Replacements in a nanobody against cytochrome c oxidase assembly factor 7

Target sequence: MFFNSKPSKEEFEKIQEERREYVKNIGIEYRYGCYEEKRPDSCHLLGEYMETIEQNFDKSYRLFKENCLTRNYPRSCYKYANYRISGTKETPEKMEELIDPFKIACDANLPPGCSTLGLIYWNGEEGRLPDPKLAVKYMERACELEDPSACFRLSNWYRISEEDHTNNKQASNLGYVPKDVEKALSFAKRACDLGDPNGCINLSLMYRGKDGFPLDMEQSNIYANKAKEIIELAKKANLGTGFTGH

Starting nanobody (VHH): QVQLVESGGGLVQAGGSLRLSCAASGFTTSDYRMAWFRRAPGKEREFVAAINSSRGSTFYTDSVKGRFTISRDHAKNTVSLQMNSLRPEDTAVYYCAARAFDSGGTLSSLKRYWGQGTRVTVSA

The two are predicted to dock like this:
């Protein structure tokens, strides 16, 4: 869709031409930095360039893999491990194969590295039991790094009763921590404040007496309304992104 | 008790609609990629639809696009499959599944958790 009411067609084409030249020059810089200067940050950026601009996923994957395995570059380790999880490149037989790359990412304060590592330890596999203490450690780190969904997951983990976990045949491969409604509330509040409407919904439900938490209808209504506000703002952002209709 | 329980199956005439529901306990569906699979008589289980945990992005197999809609209700901790314009080839046992990771194709080695299934029969 063109923006005839703001830039002219000629002005728009000039802007697009300048963007294409800028993108081309960046690619030249990243190739030089990676291949001639051997800089890990340039190799990572080249990997992202190959992924997004060239859509050469094979080369992008190889760049991230090499940069992770030989240089321990945290953002490349995260990308490499995610390519493997997607099942499109060297699908892992067991998720523990990806512990090291996600740990490198998490140690460098990349929140999704921490949260994914937490999920690996929370979800047992054949031959490896869940490690709920370690799972919580890494998920809490992701929440501290302001990942709203990590805070939300912790609120859910602390809401599961021992009885419900024990009676669930399929949950024997899932982590378990003792139910702690005060921690569940605290993490839900954090998730809600960070903009995850599901965190706000958890707060609203808990204040309506769910999970044995004391009833407080005023607080329940406040957080239900906050969830609605977050959802409505997300709808406006989607309408205002990428397509303005001018 | 079983943590994923499907309901809403039944007998319906071609062109009709059904809404399947998957109730979860012991874990929260908004933490997981939730999916529907189906197994037709004499066939292997096949992917139908999925909804991701984070942004709630949805995915559908080609044969059901435009006819089926997957949705999640966090407050009720349920995932639903609205099936419209049903055809006899949609006849199958439908299974709800949960998986901790959003990425991964239909052939991922990652383990899934399954419900017991609900039968859908579409008569000509």
């Amino acid at each position: 869709m063109f923006f005839n009411s703001k830039p002219s067609k000629e002005e728009f084409e000039k802007i697009q031409e300048e963007r294409r030249e800028y993108v081309k020059n960046i690619g030249i810089e990243y190739r030089y930095g990676c291949y001639e200067e051997k800089r890990p940050d340039s190799c990572h950026l080249l990997g992202e360039y190959m992924e997004t601009i060239e859509q050469n996923f094979d080369k992008s994957y190889r760049l991230f893999k090499e940069n992770c395995l030989t240089r321990n570059y945290p953002r490349s380790c995260y990308k490499y491990a995610n390519y493997r999880i997607s099942g499109t490149k060297e699908t892992p037989e067991k998720m523990e194969e990806l512990i090291d790359p996600f740990k490198i990412a998490c140690d460098a304060n990349l929140p999704p590295g921490c949260s994914t590592l937490g999920l690996i330890y929370w979800n047992g596999e054949e031959g490896r039991l869940p490690d709920p203490k370690l799972a919580v450690k890494y998920m809490e780190r992701a929440c501290e790094l302001e990942d709203p969904s990590a805070c939300f997951r912790l609120s859910n983990w602390y809401r599961i009763s021992e009885e419900d976990h024990t009676n669930n045949k399929q949950a024997s491969n899932l982590g378990y921590v003792p139910k702690d409604v005060e921690k569940a509330l605290s993490f839900a509040k954090r998730a809600c404040d960070l903009g995850d409407p599901n965190g706000c919904i958890n707060l609203s439900l808990m204040y309506r007496g769910k999970d044995g938490f004391p009833l407080d209808m005023e607080q329940s209504n406040i957080y239900a309304n906050k969830a609605k506000e977050i959802i409505e703002l997300a709808k406006k952002a989607n309408l205002g992104t990428g397509f303005t209709g001018h | 008790q079983v943590q994923l329980v499907e309901s809403g199956g039944g007998l319906v005439q071609a062109g009709g609609s059904l809404r399947l529901s998957c109730a979860a306990s012991g874990f929260t569906t908004s933490d997981y990629r939730m999916a529907w699979f189906r197994r037709a008589p004499g066939k292997e289980r096949e992917f139908v639809a999925a909804i991701n945990s984070s942004r709630g992005s949805t995915f559908y197999t080609d044969s059901v696009k435009g006819r089926f809609t997957i949705s999640r209700d966090h407050a009720k901790n349920t995932v639903s499959l609205q099936m419209n314009s049903l055809r006899p080839e949609d006849t199958a046992v439908y299974y709800c599944a949960a998986r901790a990771f959003d990425s991964g194709g239909t052939l991922s080695s990652l383990k899934r958790y399954w419900g017991q299934g609900t039968r859908v029969t579409v008569s000509a």

The target was cytochrome c oxidase assembly factor 7 from Strongyloidoidea, possibly a single domain of it. The site was mostly helical. The binder's CDR1 lay against target Phe152, Arg153 and Asn156, while CDR3 covered a hydrophobic patch around target Met95, Leu119 and Ile120 and also reached Leu174.

All structures and outcomes here were computed predictions, not experimental measurements. Numbering runs sequentially along each chain rather than by an antibody scheme.

Round 1. Asp31Asn/Phe101Ile changed the binder's CDR1 and CDR3. Asp31 had hydrogen-bonded to target Arg153 and Asn156, and Phe101 had rested on the hydrophobic patch. The predicted outcome was a large loss of affinity relative to the start. No reliable pose emerged. Removing the charge beside the arginine or shrinking the hydrophobic anchor could each have been responsible.

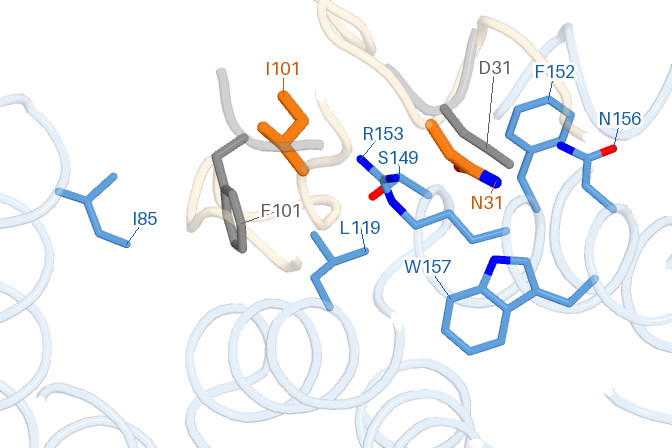
Asp31Asn/Phe101Ile overlaid on the earlier pose, with old side chains gray, new ones orange and target residues, including Leu119, Arg153 and Asn156, blue. Throughout, dashed lines are the polar contacts of just the one model drawn; the text goes by what most predictions agree on, which may be fewer bonds.

Round 2. Ser54Tyr/Tyr113Trp replaced a CDR2 serine with no stable contact and a CDR3 tyrosine lying against target Gln170, Asn173 and Leu174. The variant was predicted to engage the target more strongly than the start, and became the best design so far. Tyr54 reached target Ser149 and Asp196, while Trp113 kept only Leu174. The added CDR2 surface may have supplied the gain, but neither replacement was tried alone.

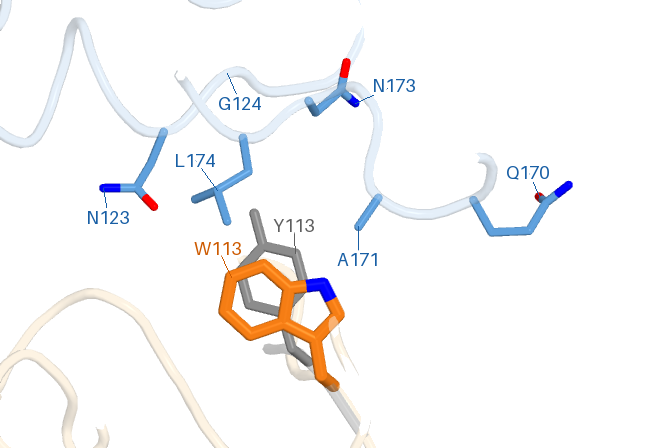
Tyr113Trp with target Gln170, Asn173 and Leu174.

Round 3. Thr28Tyr enlarged a CDR1 residue that had touched target Asn156. The predicted effect was much stronger binding, and the replacement was carried forward. Tyr28 spanned target Asn156, Arg159 and Ile160, its ring presumably covering surface beyond threonine's reach. The pose also shifted: binder Tyr32 met target Leu174, binder Leu107 met target Met95, and binder Ser109 formed a backbone hydrogen bond with target Glu126.

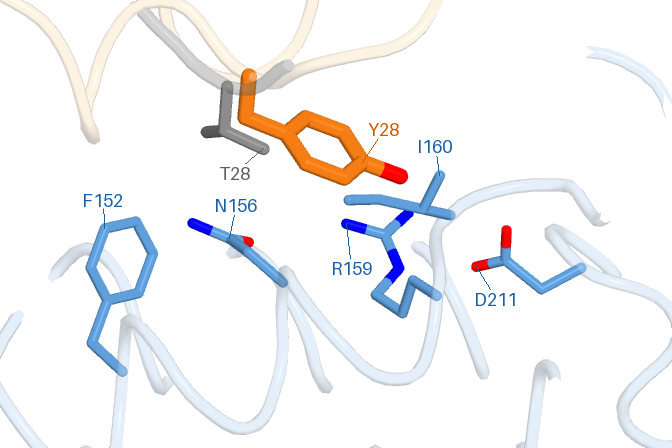
Thr28Tyr with target Asn156, Arg159 and Ile160.

Round 4. Phe101Arg/Ser109Arg put positive charges into CDR3. Phe101 had sat among target Ile85, Met95, Leu119 and Ile120, and Ser109 had hydrogen-bonded to target Glu125 and the backbones of Glu93 and Glu126. As a result, much of the predicted affinity was lost. The binder could not be placed with confidence. Burying a charge in the hydrophobic patch was a plausible cause, though Arg109 might also have crowded the serine's polar site.

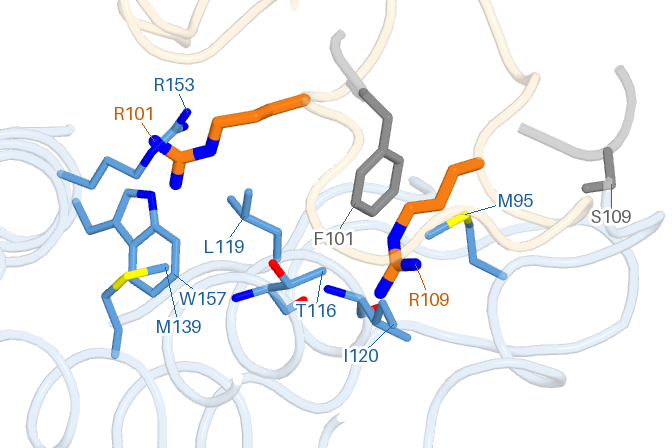
Phe101Arg/Ser109Arg overlaid on the earlier pose, with target Met95, Leu119 and Ile120.

Round 5. Phe27Arg/Asp31Gly altered CDR1, where Phe27 had grazed target Leu174 and Asp31 had made a salt bridge with target Arg153 and a hydrogen bond to Asn156. The change sharply decreased the binder's computed affinity. No dependable complex resulted. Glycine could not supply the salt bridge, and Phe27 may have supported the loop's shape.

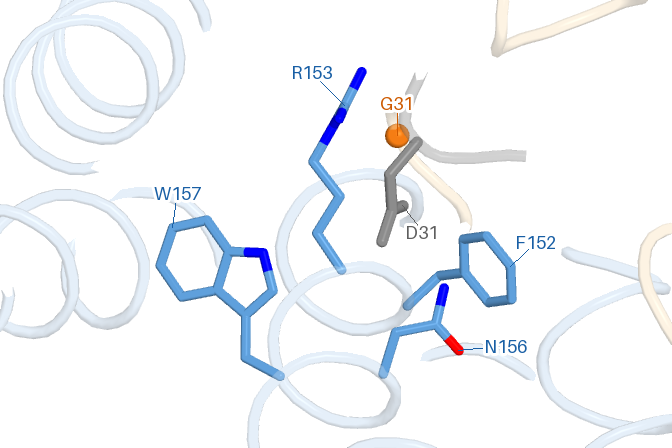
Asp31Gly overlaid on the earlier pose, with target Arg153 and Asn156.

Round 6. Gly26Met/Ser30Gly also fell in CDR1. Gly26 had brushed target Ile160, Asp164 and Leu174, and Ser30 had leaned on target Phe152. The prediction was a large loss of affinity, with no clear pose. Moving a glycine from one position to another may have changed the loop's preferred conformation.

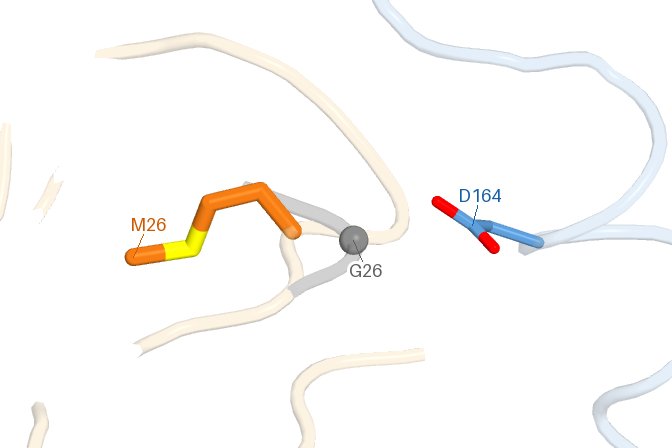
Gly26Met overlaid on the earlier pose, with target Asp164.

Round 7. Tyr54Arg/Ser109Asp replaced the ring lying on target Ser149 and Asp196 and the serine bonded to target Glu93, Glu125 and Glu126. This variant was expected to engage the target far less strongly than the best design so far. In a shifted pose, Arg54 sat near target Arg153, Asp109 had no lasting contact, and binder Tyr32 and Leu107 lost their packing. Repulsion between like charges was plausible at both replaced positions.

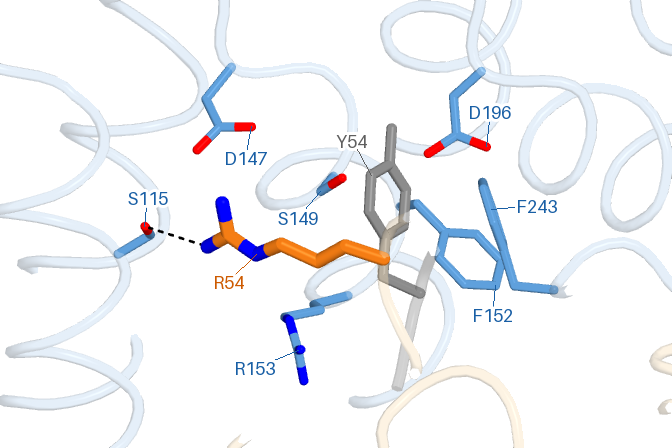
Tyr54Arg with target Ser149, Arg153 and Asp196.

Round 8. Phe27Val/Gly104Met changed residues in only light contact, Phe27 with target Leu174 and Gly104 in CDR3 with target Ile85 and Ser86. The computed effect was much weaker binding, and the pose was uncertain. Such slight contacts did not explain the loss, although either residue might have maintained its loop's shape.

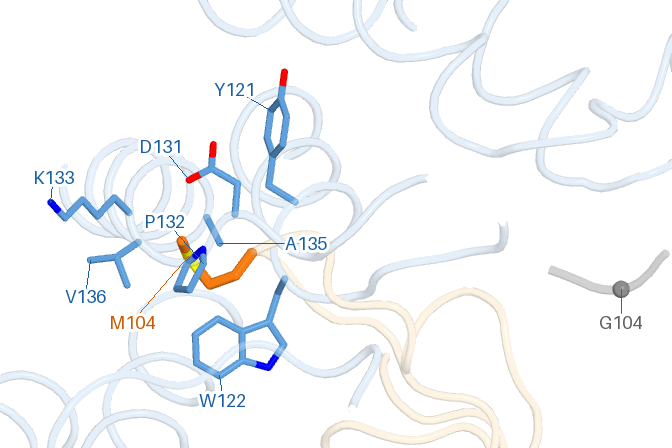
Gly104Met overlaid on the earlier pose, with target Tyr121, Trp122 and Pro132.

Round 9. Asp31Gln changed only the binder's partner for target Arg153 and Asn156. As a result, modelled affinity fell steeply, and no trustworthy pose remained. Glutamine can still form hydrogen bonds but is neutral and longer, which suggested that the site needed aspartate's charge, its short reach, or both.

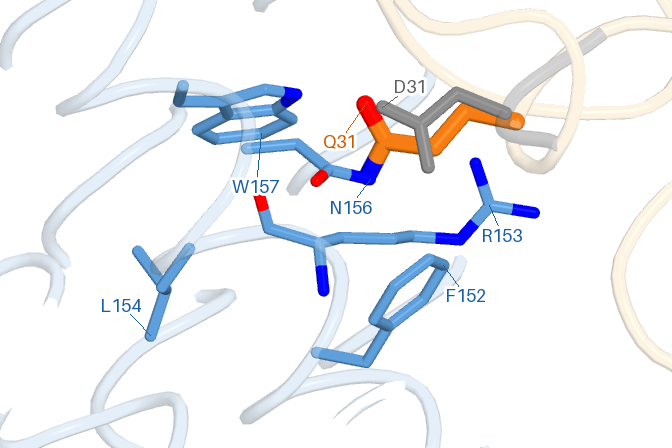
Asp31Gln overlaid on the earlier pose, with target Arg153 and Asn156.

Round 10. Tyr32Asn replaced the CDR1 ring resting on target Leu174. The change greatly decreased predicted affinity and left the binder's placement unresolved. A small polar amide probably could not cover the leucine as the ring had.

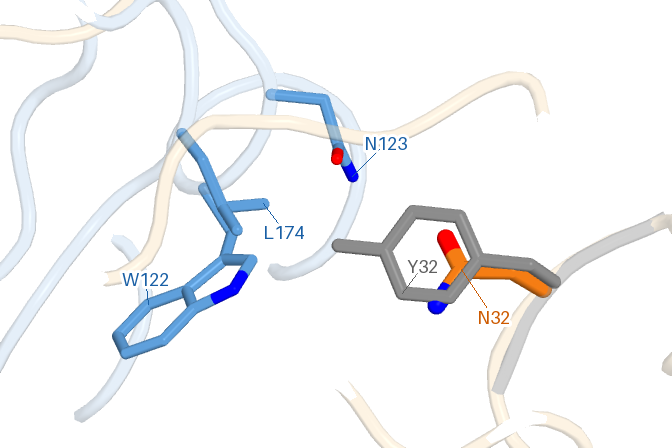
Tyr32Asn overlaid on the earlier pose, with target Trp122, Asn123 and Leu174.

Round 11. Gly26Asn/Tyr54Thr replaced the glycine skirting target Ile160, Asp164 and Leu174 and the tyrosine against target Ser149 and Asp196. The predicted outcome was a large loss of affinity, without a reliable pose. Threonine may have been too short, or binder position 26 may have needed glycine's flexibility.

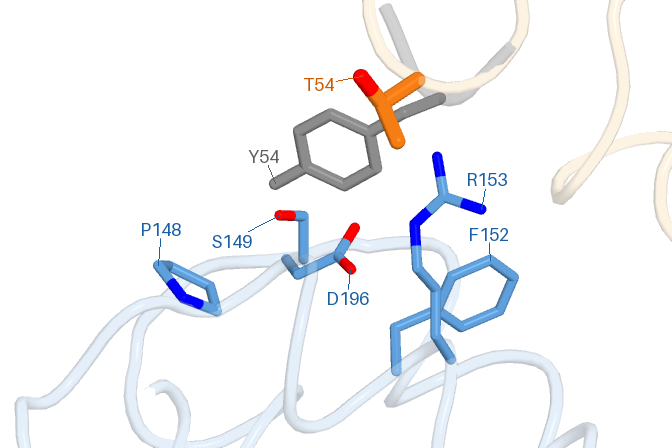
Tyr54Thr overlaid on the earlier pose, with target Ser149, Phe152 and Asp196.

Round 12. Ser30Ile replaced the CDR1 serine beside target Phe152. The variant was predicted to engage the target more strongly than the round 3 design, and succeeded it as the best design so far. Ile30 touched target Phe152 and Asn198, probably giving the aromatic ring a better nonpolar partner. Elsewhere, binder Val2 and Trp113 gained hydrogen bonds to the backbones of target Asp164 and Gln170, respectively, while binder His74 lost contact with target Ile201.

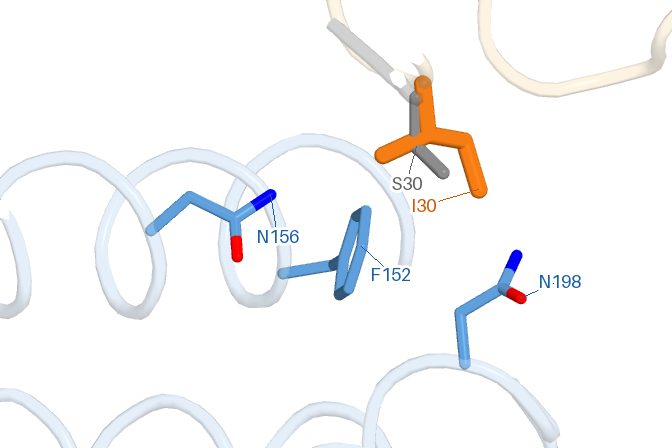
Ser30Ile with target Phe152, Asn156 and Asn198.

Round 13. Tyr28Thr/Tyr54Ser restored two starting residues. Tyr28 had covered target Asn156, Arg159 and Ile160, while Tyr54 had lain on target Ser149 and Phe152 and hydrogen-bonded to Asp196. With this pair, much of the computed affinity was lost, and no convincing pose was found. The smaller side chains presumably gave up the rings' packing, though their shares could not be separated.

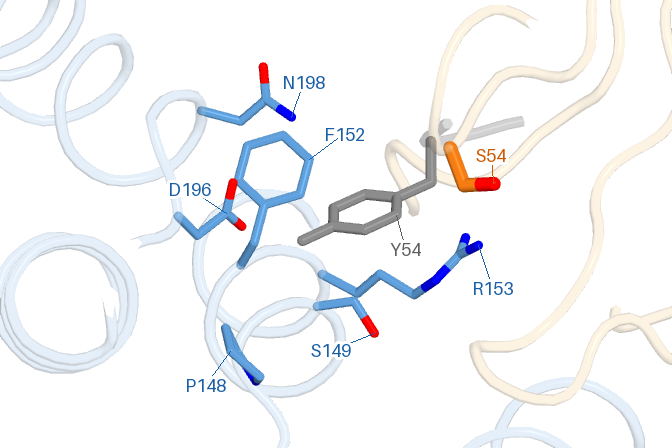
Tyr54Ser overlaid on the earlier pose, with target Ser149, Phe152 and Asp196.

Round 14. Gly104Gln added a side chain where the CDR3 backbone had hydrogen-bonded to that of target Ser86. The expected effect was much weaker binding, with no settled pose. As with methionine in round 8, a side chain may have obstructed this close approach or distorted the loop.

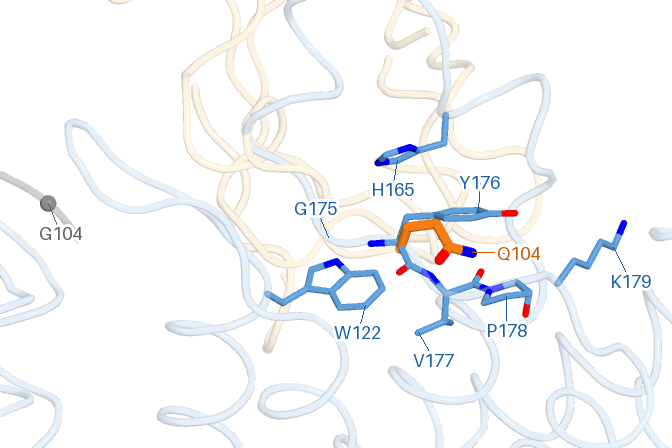
Gly104Gln overlaid on the earlier pose, with target Trp122, His165 and Tyr176.

Round 15. Ser109Asp alone replaced the serine that had touched target Lys94 and hydrogen-bonded to target Glu93, Glu125 and Glu126. The change decreased predicted affinity and was not kept. Asp109 held no stable contact, and binder Ser103, Leu107 and Lys111 lost contacts too. The nearby glutamates probably repelled the carboxylate. The larger loss in round 7 hinted that Arg54 had added its own cost, although that design lacked Ile30.

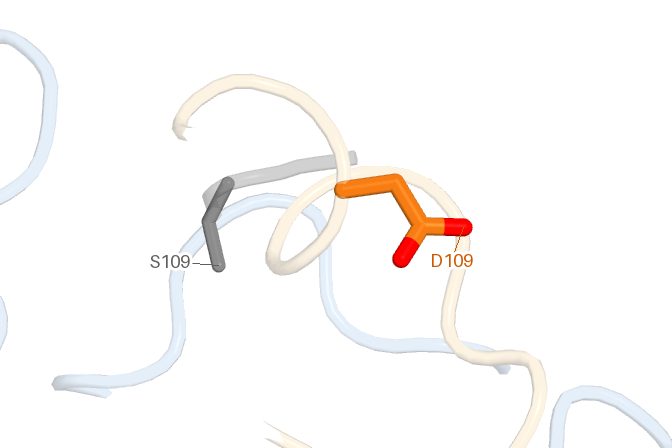
Ser109Asp, with the previous binder overlaid on the new pose.

The best design overall came from round 12 and carried Thr28Tyr/Ser30Ile/Ser54Tyr/Tyr113Trp. It had a confidently modelled interface and was predicted to bind far more strongly than the start.

Final sequence: QVQLVESGGGLVQAGGSLRLSCAASGFYTIDYRMAWFRRAPGKEREFVAAINSYRGSTFYTDSVKGRFTISRDHAKNTVSLQMNSLRPEDTAVYYCAARAFDSGGTLSSLKRWWGQGTRVTVSA

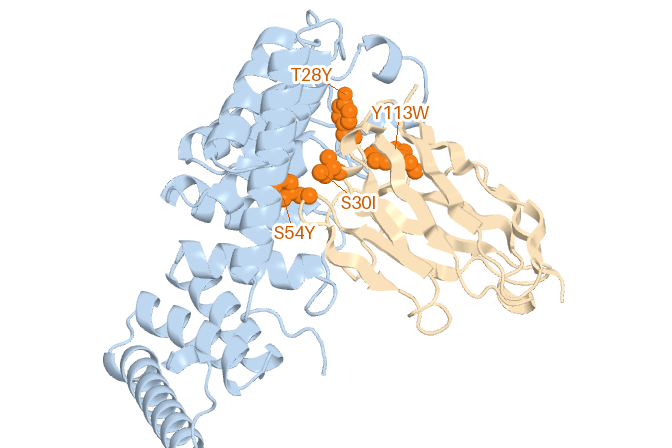
The final complex, with the target pale blue, the binder pale orange and side chains that differ from the start as orange spheres.

Against this target, the predictions favored a short acid at binder position 31, facing target Arg153, with larger packing residues around it. These were tyrosine at 28, isoleucine at 30 and tyrosine at 32, each supported by a single replacement. Paired replacements also pointed to tyrosine at 54 and to phenylalanine at 101 on the hydrophobic patch. Tryptophan at 113 was accommodated, but its own contribution remained unknown.

Where CDR3 met the target's backbone, the predictions favored small residues, glycine at 104 and serine at 109. They argued against replacing binder Asp31, adding bulk at 104 or putting an acid at 109 and, less certainly, against arginine at 54 or 101 and disturbing binder Gly26 or Phe27.